# Reading an antibody interface on a RidA family protein

The target is a RidA family protein from the Bacteroidota/Chlorobiota group: MKKIITTEAPIPAGHYSQAICCQGLVFVAGQLPLDPSTGKMIEGDVEAQVRQTIQNVESILLASNSGLDHVLKSTIYIPDISYWPEVNRVYGECFGDHKPARAVIPCGPLHYGAALEMEVIAREAIE

The starting binder is an antibody Fv: VH: DVQLQESGPSLVKPSQTLSLTCSVTGDSADSPIWSWIRKFPGNRLEYMGYVHLEEGHVYNPSLKSRISITRDTSKNQYYLDLNSVTTEDTATYYCANVNLKYWGQGTLVTVSA VL: DIVLTQSPATLSVTPGNSVSLSCRASQSVGLNLHWYQQKSHESPRLLIKFAYLLQSGIPSRFSGSGSGTDFTLSINSVETEDFGMYFCQQAEELPYTFGGGTKLEIK

Folding the sequences together gives this model.
Amino acid sequence: MKKIITTEAPIPAGHYSQAICCQGLVFVAGQLPLDPSTGKMIEGDVEAQVRQTIQNVESILLASNSGLDHVLKSTIYIPDISYWPEVNRVYGECFGDHKPARAVIPCGPLHYGAALEMEVIAREAIE
Amino acid sequence: DVQLQESGPSLVKPSQTLSLTCSVTGDSADSPIWSWIRKFPGNRLEYMGYVHLEEGHVYNPSLKSRISITRDTSKNQYYLDLNSVTTEDTATYYCANVNLKYWGQGTLVTVSA
Amino acid sequence: DIVLTQSPATLSVTPGNSVSLSCRASQSVGLNLHWYQQKSHESPRLLIKFAYLLQSGIPSRFSGSGSGTDFTLSINSVETEDFGMYFCQQAEELPYTFGGGTKLEIK
Repeated sequence: MKKIITTEAPIPAGHYSQAICCQGLVFVAGQLPLDPSTGKMIEGDVEAQVRQTIQNVESILLASNSGLDHVLKSTIYIPDISYWPEVNRVYGECFGDHKPARAVIPCGPLHYGAALEMEVIAREAIE
Repeated sequence: DVQLQESGPSLVKPSQTLSLTCSVTGDSADSPIWSWIRKFPGNRLEYMGYVHLEEGHVYNPSLKSRISITRDTSKNQYYLDLNSVTTEDTATYYCANVNLKYWGQGTLVTVSA
Repeated sequence: DIVLTQSPATLSVTPGNSVSLSCRASQSVGLNLHWYQQKSHESPRLLIKFAYLLQSGIPSRFSGSGSGTDFTLSINSVETEDFGMYFCQQAEELPYTFGGGTKLEIK
């Protein structure tokens, strides 16, 4: 079991790891649209928040010898179902031809007033 | 736009404590995480460590008995203390944000008798 | 500690020509390899993260490749503002370490 730490994604503020790797799988903790350079919530609309959140997930995956093209399952939490069309569009742009198993879940308010939180399960790249 | 500036003495005697301040200004000056790096003569860079507002610090193990990185959030200042210095601690010291995207200008500290 | 060996130590090039700078790690760092540029009297500047991801504001003539232990920074058609020091840095494990640098200078 390997704990992943990268400064290219927001450093955890709490009792959790950015990701855990075990048996060729990468379990990425829920990511918020925080700027990894500042550790602060970005200023921006839903699209900007989706892009930053996926960039944070991608950085953790790259640090784990993985990538967005290796994501098996993605789970996206949104506090307002009206965000779904834009979340879906930007998510599709970021994942391109790769289509992970996905759930989008309406939830209550997220930390920092975020428009989304995203967690993924991915596999390590085969060398 | 974040601006970092190192300040402190340019000369420190062996066995003393090297103390530096990083003053941060700009949009993200209240960021919770800042780091220190040094560059020795001969262009060798060394990552020294970082401090997190709530989670403590991470230090280079080679320095962990001598180094302290602390902060004063009311002043947006971050501090480096390096104890028991020798001439081998002569270097240019930089503060930077945690992912090393924003760096200060650097301050040369010479350790000599 | 993971040792990063950069080669060559100095690379002389005529502007307009292309160059490649090498970084070799003493053990695998996966993709956790970043590249920095430092010009005289300036602070280091992040160019590339995760071996190949070009940073915002960095000219597209810069590119990176590699994984594991062998990494390359390439500059197509070197310009006069590109001269200076280039450092690789690993972020696979603490302590994070830097290579000794490659000096890119005018031929």

The site spans the target's Lys2 strand, the loops around Thr7, Ile11 and Pro36 to Lys40, and a helix carrying Glu58, Ser59, Leu62 and Ala63. Binder residues take the prefix H: (heavy chain) or L: (light chain), numbered sequentially along each chain, while target residues have no prefix.

All structures and binding effects here are computed rather than measured, so they may be mistaken. Each design is compared with the baseline, the best design up to that point.

## H:Ser31 to Thr, L:Leu53 to Pro

How do these substitutions in CDR-H1 and CDR-L2 fare?

The design is predicted to bind worse. H:Thr31 still rests against Thr38 but lacks serine's hydrogen bond to that residue's backbone, and L:Pro53 gives up leucine's contact with Leu62. Either loss could matter.

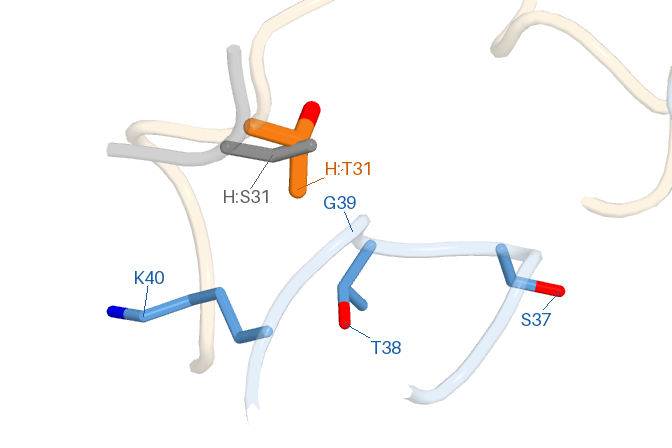
H:Ser31 to Thr near Ser37, Thr38 and Lys40, with the old side chain gray, the new one orange and target residues blue. In every panel, a dashed line is a polar contact in that particular model; some don't hold up in repeat predictions, and the text doesn't count them.

## H:Val98 to Tyr, L:Phe50 to Leu

What follows when one position gains a ring and another loses one?

The pair is computed to be strongly unfavorable. In the baseline, H:Val98 in CDR-H3 touches Thr7, and L:Phe50 in CDR-L2 lies against Glu8, Ser59, Leu62 and Ala63. The variant yields no reliable complex, so crowding by tyrosine and poorer coverage by leucine are only possibilities.

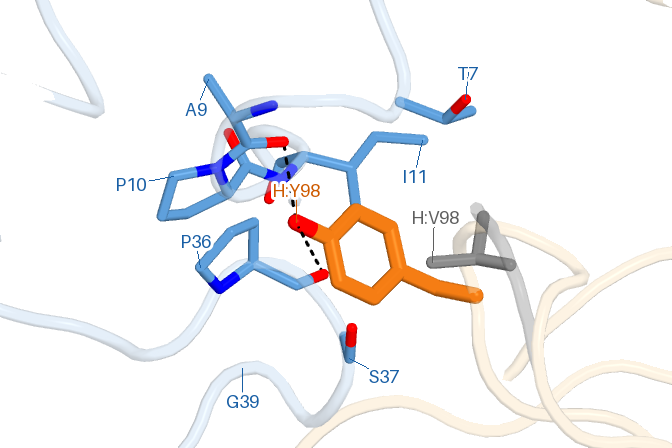
H:Val98 to Tyr near Thr7, Ile11 and Pro36.

## H:Ser28 to Gly, L:Tyr96 to Thr

What do smaller residues do in CDR-H1 and CDR-L3?

Predicted binding is worse. H:Gly28 only grazes Thr38, where serine made firm contact, and L:Thr96 no longer reaches Thr7. H:His52 also loses Ile11, suggesting a looser fit overall.

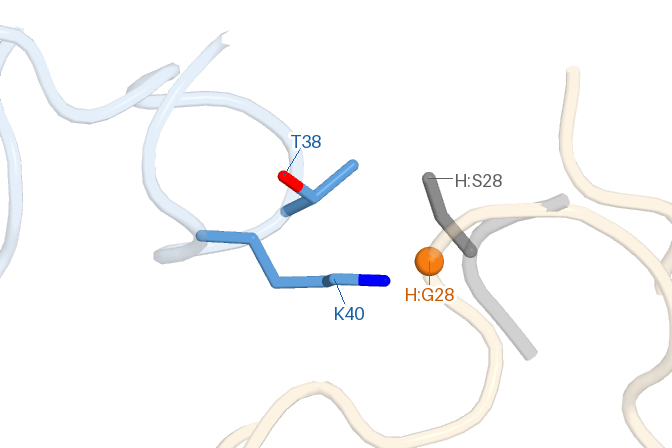
H:Ser28 to Gly near Thr38 and Lys40.

## H:Ser31 to Glu, L:Leu53 to Asp

How does added negative charge affect the design?

It is predicted to bind far worse, and its placement becomes uncertain. The substitutions remove the side chains that met Thr38 and Leu62. Aspartate is a poor partner for leucine and might be repelled by nearby Glu58, though H:Glu31 could also be responsible.

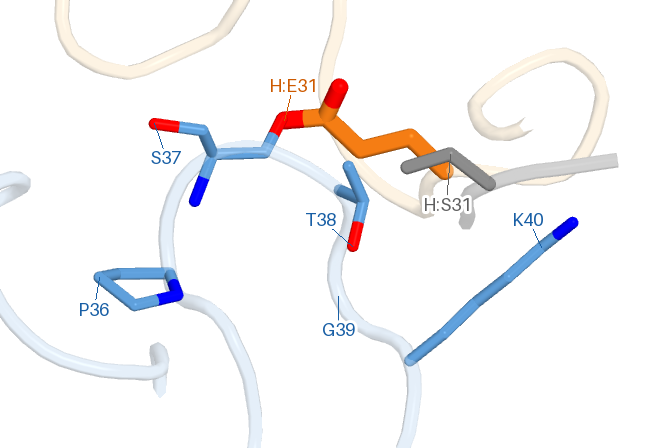
H:Ser31 to Glu near Ser37, Thr38 and Lys40.

## H:Val98 to Leu, H:Asn99 to Gln, H:Lys101 to Gln, L:Leu53 to Val

What comes of reworking CDR-H3 while shortening a CDR-L2 side chain?

The combination is computed to be unfavorable. H:Leu98 adds contact with Ile11, and H:Gln99 trades a hydrogen bond to Ser37 for bonds to the Thr7 and Pro36 backbones. However, H:Gln101 drops a faint Ser37 contact, L:Val53 scarcely reaches Leu62, H:Ser28 loses Thr38 and H:His52 loses Ile11. The gains apparently fail to offset the losses.

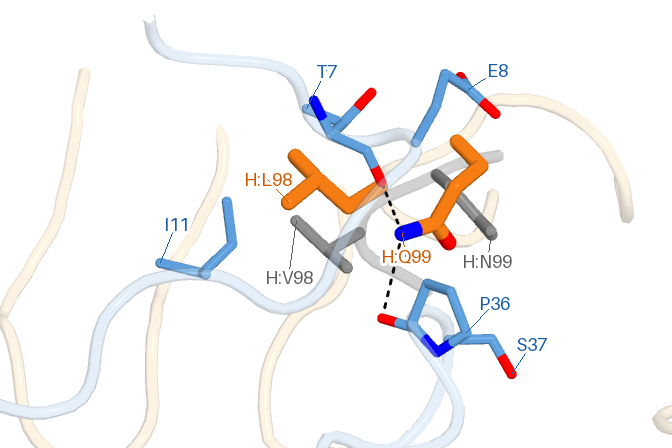
H:Asn99 to Gln and H:Val98 to Leu near Thr7, Glu8, Ile11, Pro36 and Ser37.

## H:Ser28 to Glu, H:Asn99 to Arg, H:Lys101 to Glu, L:Phe50 to Trp

How do altered charges and a larger ring work together?

Binding is predicted to be much worse, with no dependable model of the complex. Tryptophan may be too large for phenylalanine's place between Glu8 and the helix, but the heavy chain residues facing Ser37 and Thr38 change too.

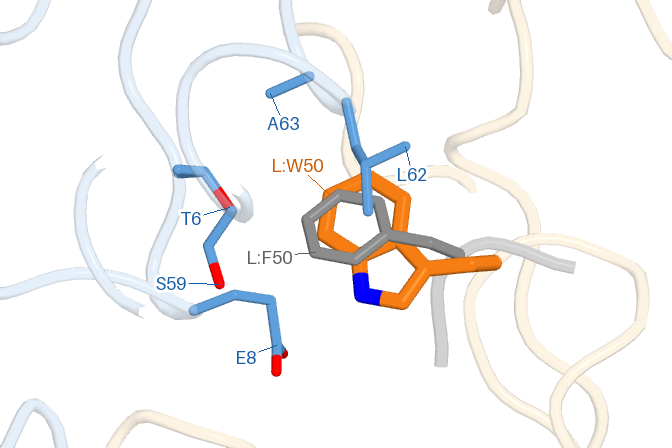
L:Phe50 to Trp near Glu8, Ser59, Leu62 and Ala63.

## H:Ser28 to Gly, H:Asp30 to Ser, H:Asn99 to Arg, L:Tyr96 to Phe

What happens when arginine accompanies a trimmed CDR-H1 and a tyrosine stripped of its hydroxyl?

The computed effect is unfavorable. H:Arg99 forms a salt bridge with Glu8, and L:Phe96 keeps the Thr7 contact. But H:Ser30 forfeits aspartate's salt bridge with Lys40, H:Gly28 hardly meets Thr38, and hydrogen bonds from H:Asn97 and position H:99 to Ser37 disappear. A new charge pair does not ensure a net gain.

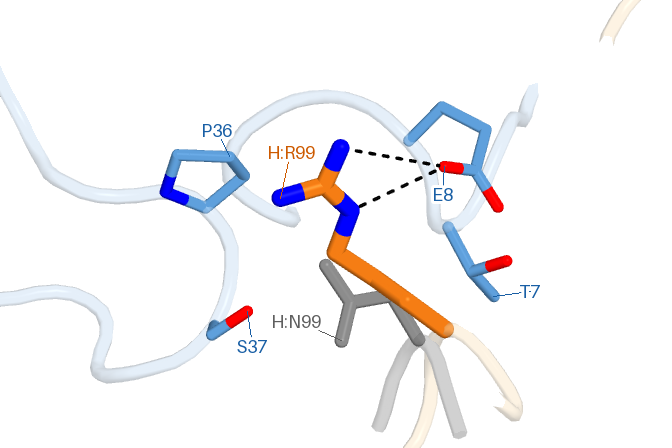
H:Asn99 to Arg near Glu8, Pro36 and Ser37.

## H:Pro32 to Met, H:Ile33 to Asn, H:His52 to Tyr, L:Leu53 to Lys

How does this set, spread over CDR-H1, CDR-H2 and CDR-L2, compare?

It is predicted to bind better and becomes the baseline, with all its substitutions carried forward. L:Lys53 preserves the Leu62 contact and adds a salt bridge with Glu58. Lysine plausibly suits this spot because its hydrocarbon stem can lie against leucine while its charged tip reaches the acid.

H:Tyr52 maintains contact with Ile11, whereas H:Asn33 only brushes it and H:Met32, like proline, skims Thr38. Elsewhere, H:Tyr50 gains Thr7 and H:Leu53 gains Ala13. No substitution can be credited alone.

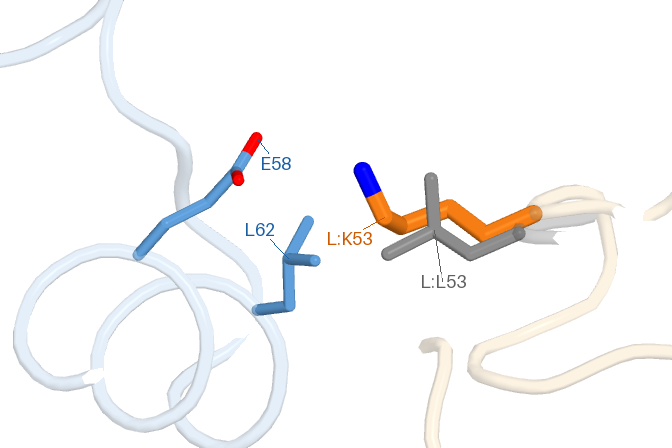
L:Leu53 to Lys near Glu58 and Leu62.

## H:Ser28 to Ile, L:Asn32 to Gln, L:Phe50 to Tyr, L:Tyr96 to Phe

What is the effect of a set that includes several chemically conservative swaps?

It is computed to be highly unfavorable, and no convincing arrangement emerges. L:Asn32 hydrogen-bonds to the Ala63 backbone in the baseline, and the longer glutamine might overshoot. A hydroxyl at L:50 might also fit poorly against the helix. The changes near Thr38 and Thr7 cannot be separated from these.

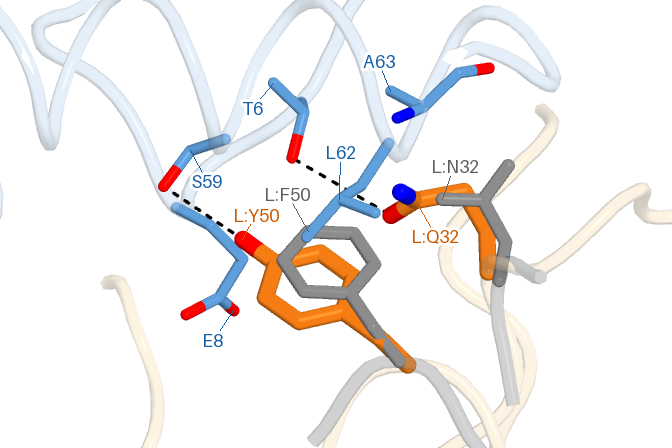
L:Phe50 to Tyr and L:Asn32 to Gln near Glu8, Ser59, Leu62 and Ala63.

## H:Leu53 to Phe, H:Asn97 to Lys, H:Val98 to Thr, L:Phe50 to Ile

How do these changes to CDR-H2, CDR-H3 and CDR-L2 turn out?

The design is predicted to bind far worse and cannot be placed reliably. Branched isoleucine may fail to mimic the flat ring at L:50, although the heavy chain substitutions also alter residues beside Ala13, Ser37 and Thr7.

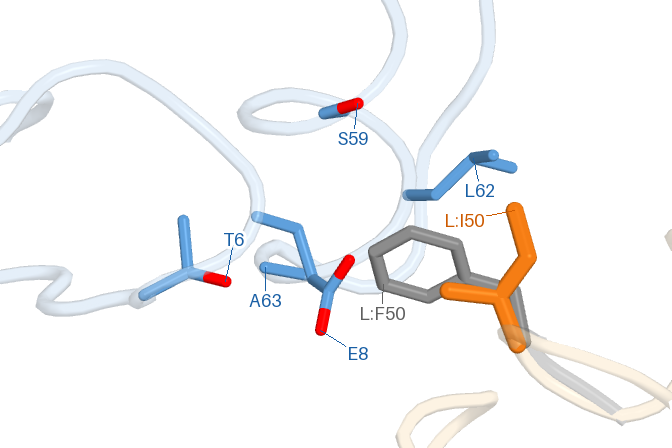
L:Phe50 to Ile, laid onto the baseline's pose, near Glu8, Ser59, Leu62 and Ala63.

## H:Leu53 to Gly, H:Asn99 to Thr

What results from glycine in CDR-H2 and threonine in CDR-H3?

The pair is computed to be favorable, and both substitutions enter the baseline. H:Gly53 gives up Ala13. H:Thr99 loses asparagine's hydrogen bond to Ser37 but nestles against Glu8, Pro36 and Ser37. Meanwhile, the H:Asp30 backbone gains a hydrogen bond to Lys40, and H:Asn33 gains one to the Pro36 backbone. The compact residues may let the heavy chain settle more closely against this loop.

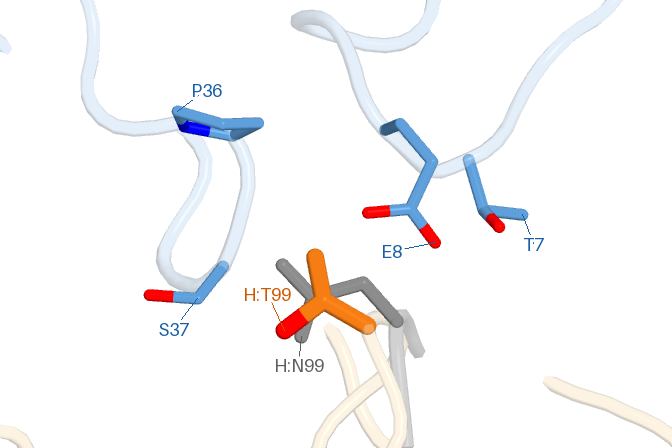
H:Asn99 to Thr near Glu8, Pro36 and Ser37.

## H:Asn33 to Gln, H:Thr99 to Tyr, L:Leu31 to His, L:Tyr96 to Asn

What do larger heavy chain residues and more polar light chain residues bring?

Predicted binding is much worse, and the binder shifts on the target. H:Gln33 leaves Pro36 to hydrogen-bond with the Ile11 backbone, as does H:Tyr99, which spreads across both loops. L:His31 loses faint contacts around Leu62, and L:Asn96 remains marginal. With H:Asp30's hydrogen bond to Lys40 and H:Ser31's Thr38 contact also gone, the extra bulk may be displacing the binder.

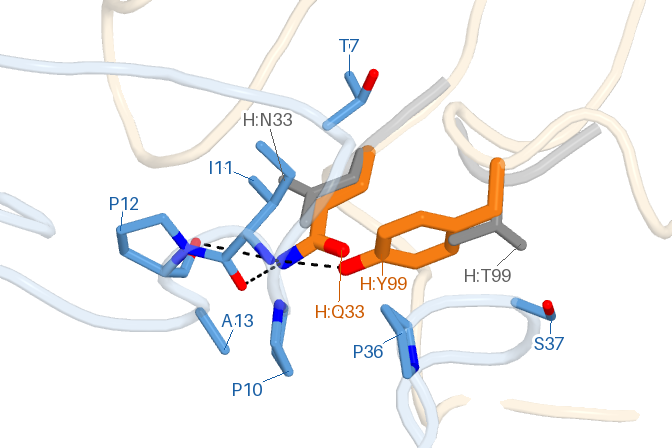
H:Thr99 to Tyr and H:Asn33 to Gln near Ile11, Pro36 and Ser37, with the old binder laid onto the new pose.

## H:Asn33 to Asp, L:Leu31 to Ile, L:Lys49 to Glu, L:Phe50 to Leu

How does the design respond to new acids and altered hydrophobic side chains?

The computed effect is severely unfavorable, leaving no trustworthy complex. The framework residue L:Lys49 normally pairs with Glu8, so glutamate would probably be repelled. Aspartate at H:33 ordinarily cannot donate a side-chain hydrogen bond to the Pro36 backbone, and the L:50 ring is gone too. Any of these could contribute.

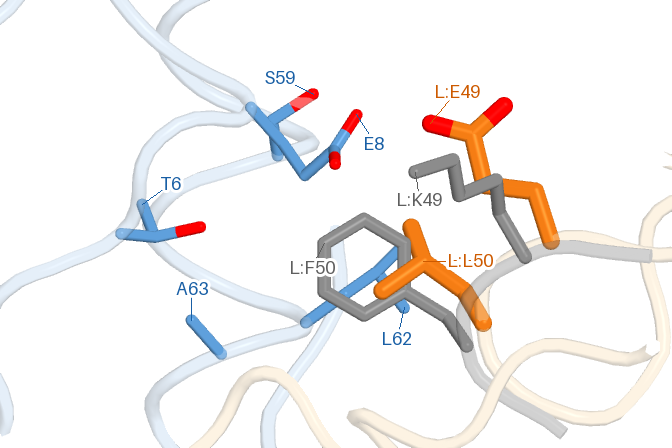
L:Phe50 to Leu and L:Lys49 to Glu, laid onto the baseline's pose, near Glu8, Ser59 and Leu62.

## H:Tyr52 to Leu, L:Tyr52 to Lys

What happens when each chain exchanges a CDR2 tyrosine?

The design is predicted to bind worse. H:Leu52 still meets Ile11, while L:Lys52 loses only a glancing Leu62 contact, so local changes explain little. Farther away, hydrogen bonds to Ser37 appear, but H:Asp30 loses its salt bridge and hydrogen bond to Lys40, and H:Asn33 releases Pro36. That rearrangement may be the cost.

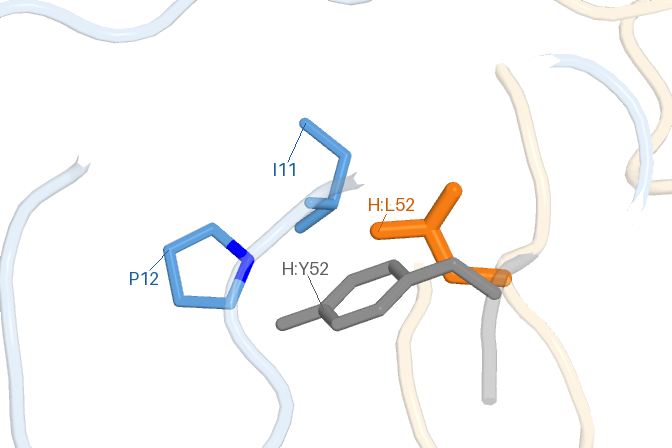
H:Tyr52 to Leu near Ile11 and Pro12.

## H:Val98 to Leu, L:Lys49 to Ser

How does a longer CDR-H3 side chain combine with a shorter framework one?

This pairing is computed to be unfavorable. H:Leu98 keeps Thr7, but L:Ser49 loses all steady contact with Glu8, including the salt bridge. That is a plausible cause, though H:Asp30's hydrogen bond to Lys40 and H:Tyr50's contact with Ile11 also vanish.

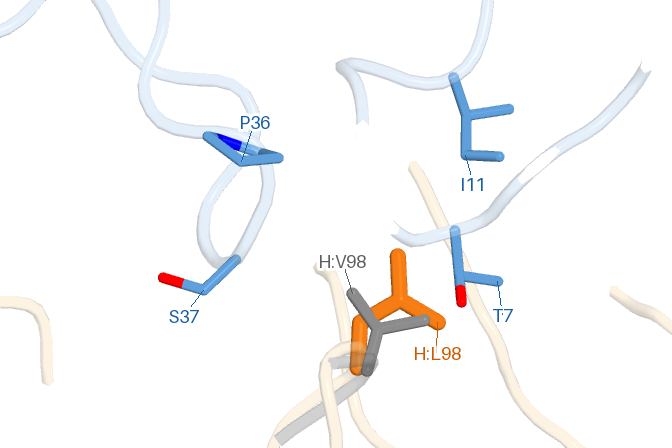
H:Val98 to Leu near Thr7, Ile11 and Pro36.

## H:Tyr52 to Trp, L:Phe50 to Leu

What follows from enlarging one aromatic residue and making another aliphatic?

Far worse binding is predicted, with no well-defined complex. Tryptophan might crowd Ile11, and leucine might leave a gap against the helix. Every design replacing L:Phe50 fares this badly in the predictions, which suggests the ring matters, although it is never changed alone.

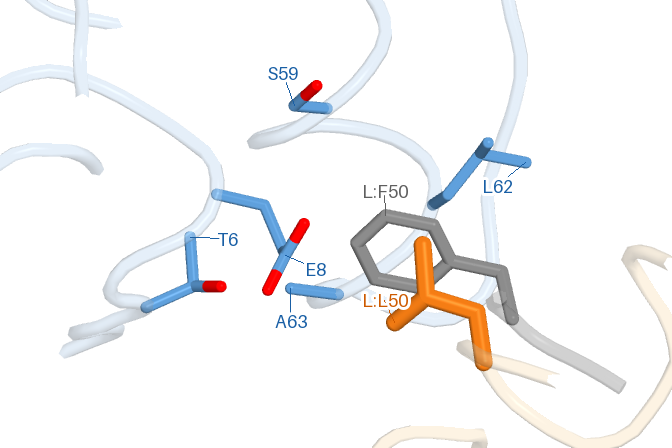
L:Phe50 to Leu near Glu8, Ser59, Leu62 and Ala63.

## The resulting design and the target's preferences

The best design overall combines H:Pro32 to Met, H:Ile33 to Asn, H:His52 to Tyr, H:Leu53 to Gly, H:Asn99 to Thr and L:Leu53 to Lys. It is predicted to bind better than the start, with a confidently modelled interface.

Its sequence is: VH: DVQLQESGPSLVKPSQTLSLTCSVTGDSADSMNWSWIRKFPGNRLEYMGYVYGEEGHVYNPSLKSRISITRDTSKNQYYLDLNSVTTEDTATYYCANVTLKYWGQGTLVTVSA VL: DIVLTQSPATLSVTPGNSVSLSCRASQSVGLNLHWYQQKSHESPRLLIKFAYKLQSGIPSRFSGSGSGTDFTLSINSVETEDFGMYFCQQAEELPYTFGGGTKLEIK

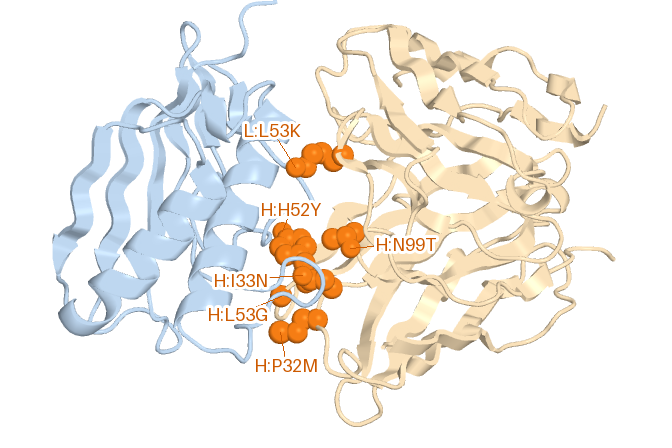
The whole final complex, with the target pale blue, the binder pale orange and side chains that differ from the start as orange spheres.

On the light chain, the predictions favor phenylalanine at L:50, spanning Glu8 and the helix, with L:Asn32 bonding to the Ala63 backbone. Complementary charges surround it: L:Lys49 pairs with Glu8, L:Lys53 with Glu58 and L:Glu92 with Lys2.

On the heavy chain, they favor an acid at H:30 for Lys40 and compact polar residues at H:31, H:33 and H:99 for the loop around Pro36 and Ser37. The H:Met32 backbone bonds to Thr38, while H:Val98 and the tyrosines at H:50 and H:52 cover Thr7 and Ile11.

Because substitutions always come in groups, individual preferences remain inferences. The predictions argue against replacing L:Phe50, putting acids at L:49 or L:53, giving up the salt bridges to Glu8 and Lys40, and adding bulk at H:33, H:98 or H:99.